Designing a minibinder for ThiS

The target is the thiamine biosynthesis protein ThiS from Desulfobulbales.

Target sequence: MQVRVKLLGTLPSSYRGIYPPEGLILGVPAKTTISGLVDMLGIPREQVALVTINGLLAKADDPAVENAVIKMMQHLAGG

Starting binder: SAAEAEKAALQSLSPDQKKEDIRDLADIVAKQYKEGVPDDVLLYAAIKSLRFIILRTGQDMTVDDKKLAAMSRKELLDYFMGIANRILAELSQ

Folding the sequences together gives this model.
């Protein structure tokens, strides 16, 4: 299935590929979870504070949705 | 330190990138409110988003989690959106 991933803040620097302005368009296995998606991007899970699927806050175990826009915001060190 | 390096990196991004991030976070918080998510989910989204915006833009203000937690849902949304919209306007000058 296909998803679009937008990375906010400095999360693009944690992604090892090219991060375009429109976000990443990724083909992922069916039933890929949010935590699985973060792992595939190579982003340490502790760096991610918020994830949304089509604008709604998601949990790590939530499955990705076909053609969803997934946004990720970094966790801030120091509190 | 790691916290200082993270702050510098967030503040070094272009004004357009800062505005895009703030708009995304404002949309996220507003959508949680509109969809009637639990109070703790809305509070979490508001606190994390507000801290990000303040740090990214170098605002001289702090997030008082207890103050935010004491607000009603509407008060919390209005407080967050007021700050976000003010900062967006400042970045557009």
């Amino acid at each position: 299935m296909q998803v679009r991933v937008k990375l906010l803040g400095t999360l693009p620097s944690s992604y090892r590929g090219i991060y375009p302005p429109e976000g990443l368009i990724l083909g992922v296995p069916a039933k890929t979870t949010i935590s699985g998606l973060v792992d595939m991007l190579g982003i340490p899970r502790e760096q991610v504070a918020l994830v949304t699927i089509n604008g709604l806050l998601a949990k790590a175990d939530d499955p990705a949705v076909e053609n969803a826009v997934i946004k990720m915001m970094q966790h801030l060190a120091g509190g | 330190s790691a916290a200082e390096a993270e702050k510098a990196a967030l503040q070094s991004l272009s004004p357009d990138q800062k505005k895009e991030d703030i708009r995304d976070l404002a949309d996220i918080v507003a959508k949680q409110y509109k969809e009637g998510v639990p109070d703790d989910v809305l509070l979490y989204a508001a606190i994390k988003s507000l801290r990000f915006i303040i740090l990214r833009t170098g605002q001289d203000m702090t997030v008082d989690d207890k103050k935010l937690a004491a607000m009603s849902r509407k008060e919390l949304l209005d407080y967050f959106m007021g700050i976000a919209n003010r900062i967006l306007a400042e970045l557009s000058q």

Every structure and every change in binding described here is computed, not measured.

1. The first round changes the binder's Y to V at position 44 and A to S at position 45. Predicted affinity decreases sharply, and the complex can no longer be modelled with confidence. In the starting design, Y44 on helix 3 lies against target L50 and hydrogen bonds to the backbone of target A49, while A45 just grazes target L57. Valine has neither tyrosine's reach nor its hydroxyl, a plausible cause, though serine also brings polarity near a leucine. The starting design remains the incumbent, our best so far.

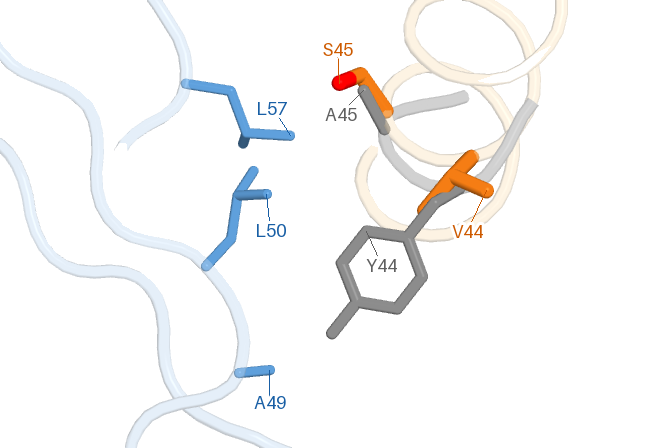
Binder mutations Y44V and A45S beside target A49, L50 and L57, with old side chains gray, new ones orange and target residues blue. Each close-up shows one of several predicted models, with close polar atoms joined by dashes; the text goes by what most predictions agree on, which may be fewer bonds.

2. Next come D to E at position 21 and Y to K at position 44. Again predicted affinity falls steeply, with no reliable binding mode. Binder D21, on helix 2, rests against target L8 and hydrogen bonds to the backbone of target G9. Glutamate keeps the charge but adds a carbon, which may misplace that bond. Lysine, meanwhile, puts a flexible, charged chain where a ring covered target L50.

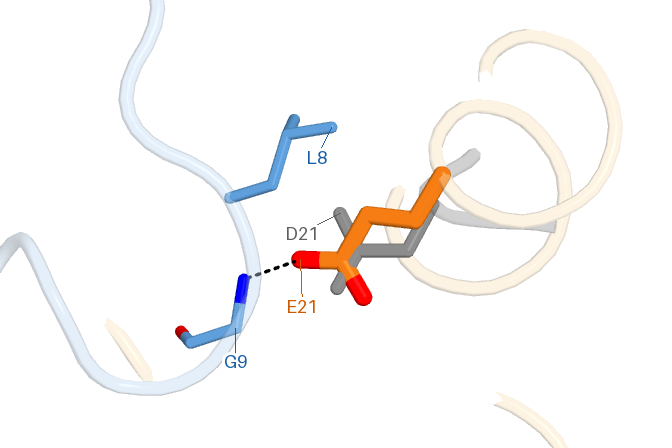
Binder mutation D21E with target L8 and G9.

3. This round pairs E to N at position 20 with Q to Y at position 32, and brings a large decrease in predicted affinity. Binder E20 forms a salt bridge with target K6, which neutral asparagine cannot do. Binder Q32 hydrogen bonds to the backbone of target G55 and L57 and touches L56 and L57. A rigid ring probably cannot imitate that amide, but the variant's placement is too uncertain to tell.

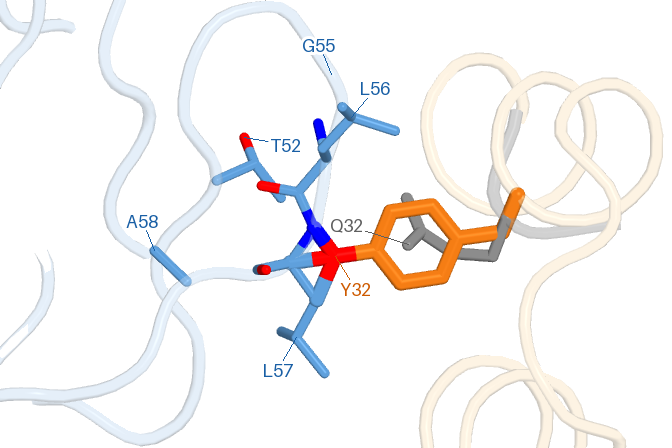
Binder mutation Q32Y with target T52, G55, L56, L57 and A58.

4. Now we have Q to G at position 32 and L to D at position 55. Predicted affinity drops heavily, and no convincing complex emerges. Glycine removes the amide that bonds to the target's loop, and it tends to destabilize helices. Binder L55 sits against target L76, so aspartate replaces a hydrophobic partner with a charge. Either mutation could be responsible.

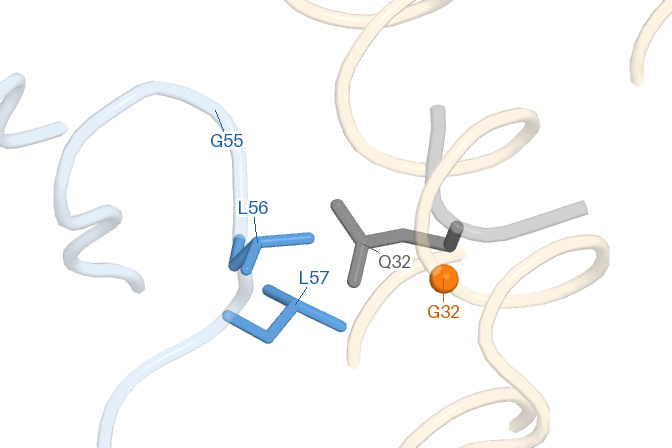
Binder mutation Q32G with target G55, L56 and L57.

5. With D to K at position 21 and K to A at position 48, predicted affinity decreases greatly and the binder's position becomes uncertain. Aspartate can accept a hydrogen bond from the backbone at target G9, whereas lysine's amino group can only donate. Binder K48 leans on target L50, presumably through its hydrocarbon stem, and alanine may be too short to do so.

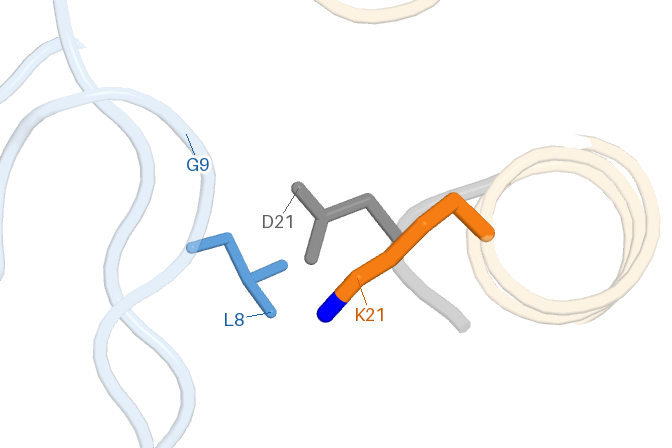
Binder mutation D21K with target L8 and G9.

6. Take A to D at position 45 together with R to H at position 51. The result is another steep decrease in predicted affinity, without a dependable model of the complex. Aspartate introduces a charge where the binder skims hydrophobic target L57. Binder R51 hydrogen bonds to the backbone of G79, the target's last residue, which histidine may not reach. Their effects cannot be separated.

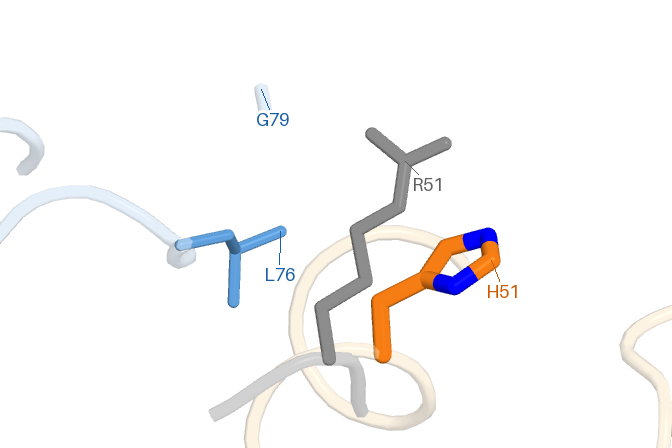
Binder mutation R51H with target L76 and G79.

7. Here the mutations are L to F at position 10 and K to I at position 48. Predicted affinity is essentially unchanged. On helix 1, binder L10 touches target G9 and T10; phenylalanine keeps T10, leaves G9 and reaches Q74 and L76. Binder I48 retains target L50 and adds M73, and binder R51 settles against target L76. However, binder E6 loses its contact with target L76 and its hydrogen bond to the A77 backbone. Gains and losses seem to cancel, and the incumbent stays.

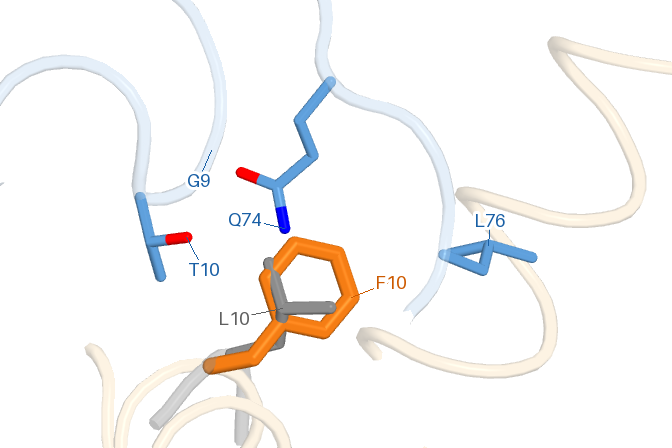
Binder mutation L10F with target G9, T10, Q74 and L76.

8. We turn to L to N at position 25 and R to M at position 51. Predicted affinity decreases markedly, leaving no trustworthy arrangement of the two proteins. Binder L25 nestles against target L8 and M73, a hydrophobic patch that should be a poor home for an amide. Methionine also gives up arginine's charge and its means of bonding to target G79.

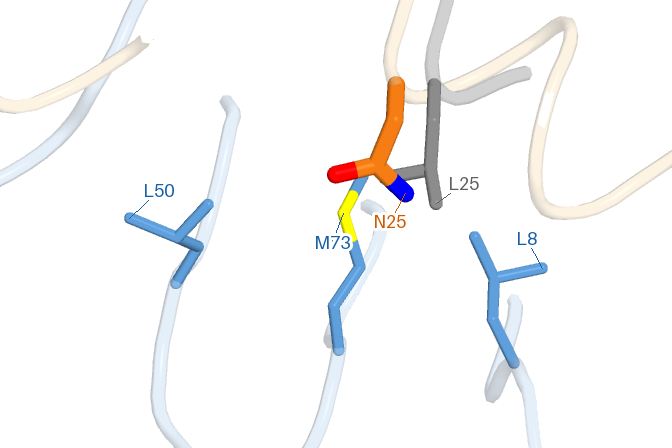
Binder mutation L25N with target L8, L50 and M73.

9. This time it is D to N at position 24 and R to E at position 51, and predicted affinity decreases. Binder D24 forms salt bridges with target K6 and K71. Asparagine is similar in shape but uncharged, and it makes no lasting contact. The neighboring bridge from binder E20 to target K6 disappears too, and binder E51 does not engage the target. This suggests that the acidic pair matters, although the charge reversal at position 51 may contribute.

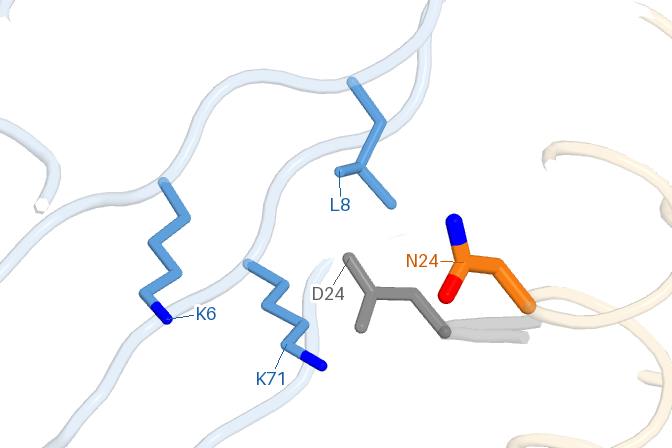
Binder mutation D24N with target K6, L8 and K71.

10. The next round combines E to I at position 6 with D to Q at position 21. Predicted affinity goes down substantially, and the docking is unreliable. Binder E6 hydrogen bonds to target Q74 and the A77 backbone while lying against L76. Isoleucine could offer packing, but its side chain cannot hydrogen bond. Glutamine, longer than aspartate and neutral, may also fit poorly at target G9.

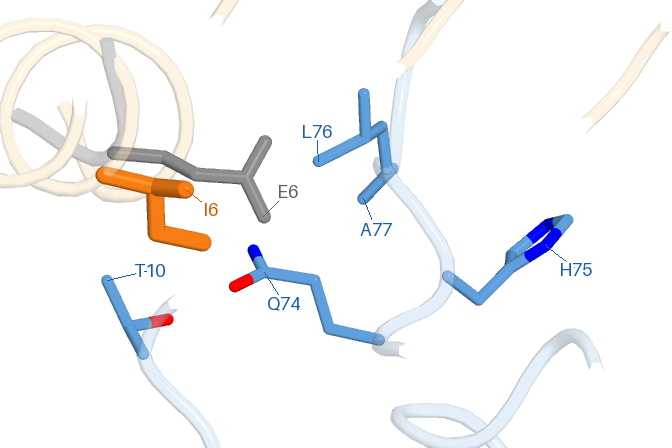
Binder mutation E6I with target T10, Q74, H75, L76 and A77.

11. Consider D to N at position 21 and F to L at position 52. Predicted affinity decreases dramatically, with no well-defined complex. Both mutations look conservative. Yet binder F52 spans target G9, M73, Q74 and L76, and leucine may leave that space underfilled. Asparagine preserves aspartate's size but loses the charge that probably strengthens its bond to target G9.

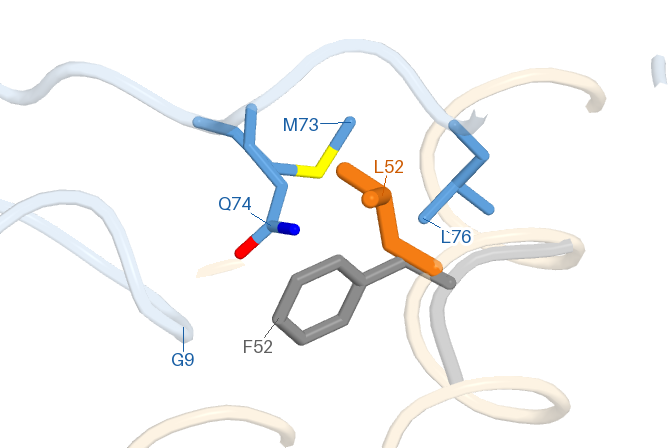
Binder mutation F52L, laid onto the earlier design's pose, with target G9, M73, Q74 and L76.

12. Now two adjacent acids become amides: E to Q at position 20 and D to Q at position 21. Predicted affinity falls far below the incumbent's, and the binding mode is again unresolved. The salt bridge to target K6 becomes impossible, and the bond to target G9 is likely disturbed. Every replacement of binder D21 so far accompanies a large predicted loss. That points to a need for a short acid, though each comes with a second mutation.

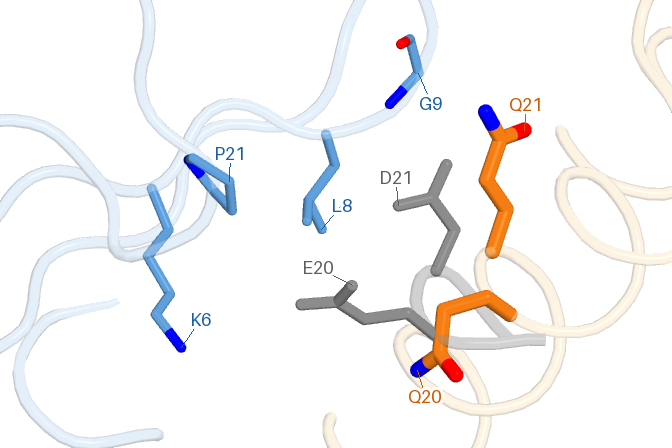
Binder mutations E20Q and D21Q with target K6, L8, G9 and P21.

13. This round brings Q to N at position 32 and R to K at position 51. Predicted affinity increases. Binder N32 keeps the hydrogen bonds to the backbone of target G55 and L57 and still touches L57, though no longer L56. Binder K51 gives up the bond to target G79 and only brushes L76, while binder A45 now sits firmly against target L57. Perhaps the shorter amide lets the surfaces settle closer, but neither mutation is tested alone. Arginine's bond to G79 appears dispensable, so its loss alone is unlikely to explain rounds 6, 8 and 9. Both mutations carry forward into the new incumbent.

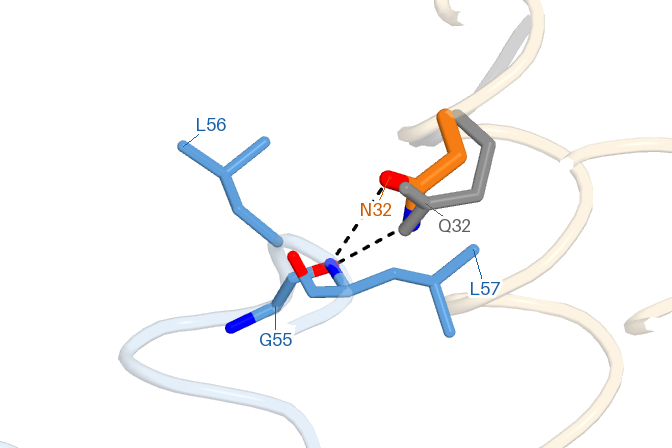
Binder mutation Q32N with target G55, L56 and L57.

14. On that background we try V to A at position 37 and V to I at position 41. Predicted affinity decreases. Binder position 37, in a loop, has no persistent target contact with either side chain. Position 41, on helix 3, touches target L57 as valine or isoleucine. The contacts do not explain the loss, though alanine might weaken the binder's own packing. The incumbent stands.

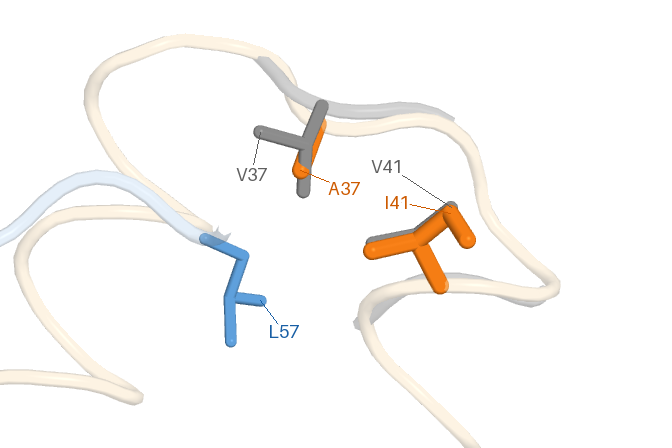
Binder mutations V37A and V41I with target L57.

15. Next, V to I at position 41 is paired with R to M at position 56. Predicted affinity increases greatly. Binder I41 again touches target L57, offering a little more hydrophobic surface than valine. Binder R56 only grazes target G9, and methionine makes no sustained contact. Elsewhere, binder E20 now rests against target K6, its salt bridge partner. These modest shifts hardly explain so large a gain. Since I41 also appears in round 14, the accompanying mutation seems to matter, but we cannot divide the credit. This design becomes the incumbent, with both mutations.

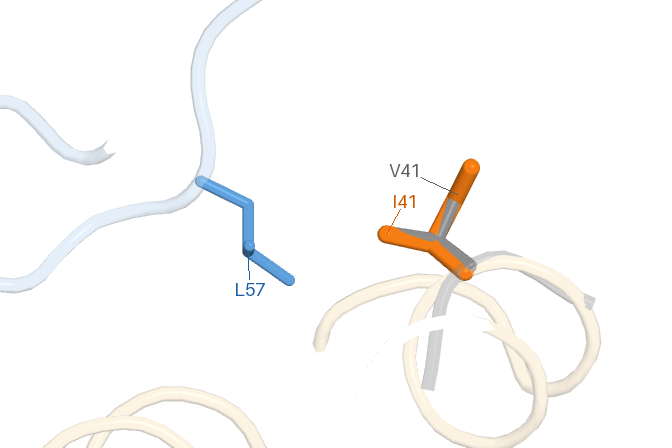
Binder mutation V41I with target L57.

16. Then come A to Q at position 3 and D to E at position 40, and predicted affinity holds about level. In the incumbent, neither position engages the target consistently. Binder Q3 now just reaches target A77 and G78, E40 stays out of contact, and binder F52 loses touch with target L76. Such peripheral mutations seem to offer little, and neither is kept.

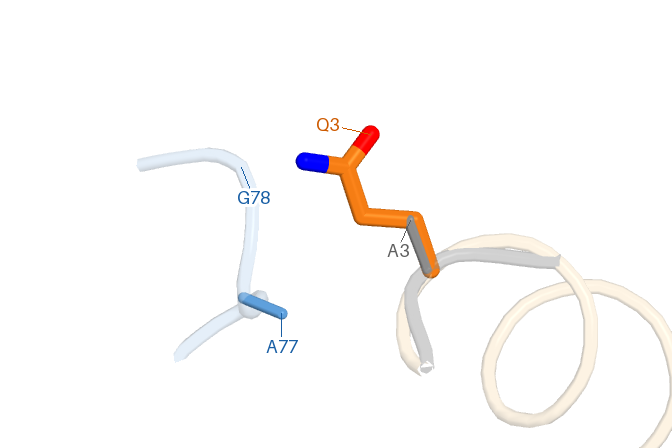
Binder mutation A3Q with target A77 and G78.

The best design overall comes from round 15. It carries Q to N at position 32, V to I at position 41, R to K at position 51 and R to M at position 56. Its interface is confidently modelled, and its predicted affinity is far above the starting design's.

Final binder: SAAEAEKAALQSLSPDQKKEDIRDLADIVAKNYKEGVPDDILLYAAIKSLKFIILMTGQDMTVDDKKLAAMSRKELLDYFMGIANRILAELSQ

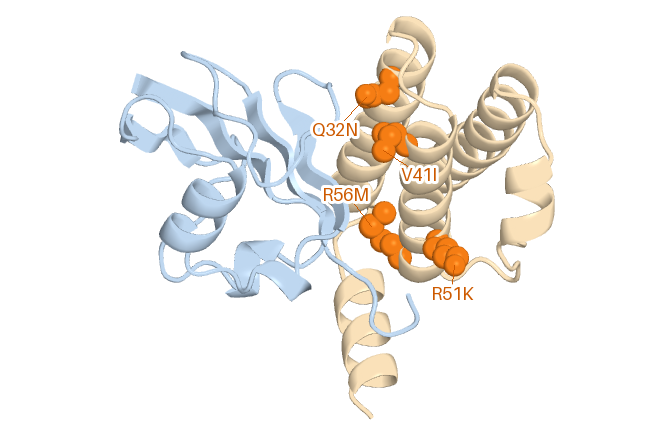
The final complex, with the target pale blue, the binder pale orange and side chains that differ from the start as orange spheres.

So what does this target want? Because mutations come in pairs, the preferences at single positions are inferences. The predictions favor a hydrophobic center: binder L25 against target L8 and M73, I28 against target T52, and the large rings of Y44 and F52 against target L50 and M73. Binder L10 covers target G9 and T10, L55 meets target L76, and I41 and A45 meet target L57.

Around that center, they favor acids at binder positions 20 and 24, facing the target's lysines K6 and K71. They also favor side chains that hydrogen bond to the target's backbone: E6 to A77, D21 to G9, Y44 to A49, and an amide at position 32 to G55 and L57. In the final model, binder K48 supplies the bond to target G79. Lysine at binder position 51 and methionine at 56 belong to the favored design, though neither has a clear role at the interface.

The predictions argue against neutralizing those acids, replacing D21, shrinking the aromatic rings, putting tyrosine or glycine at position 32, or making positions 25, 45 and 55 polar.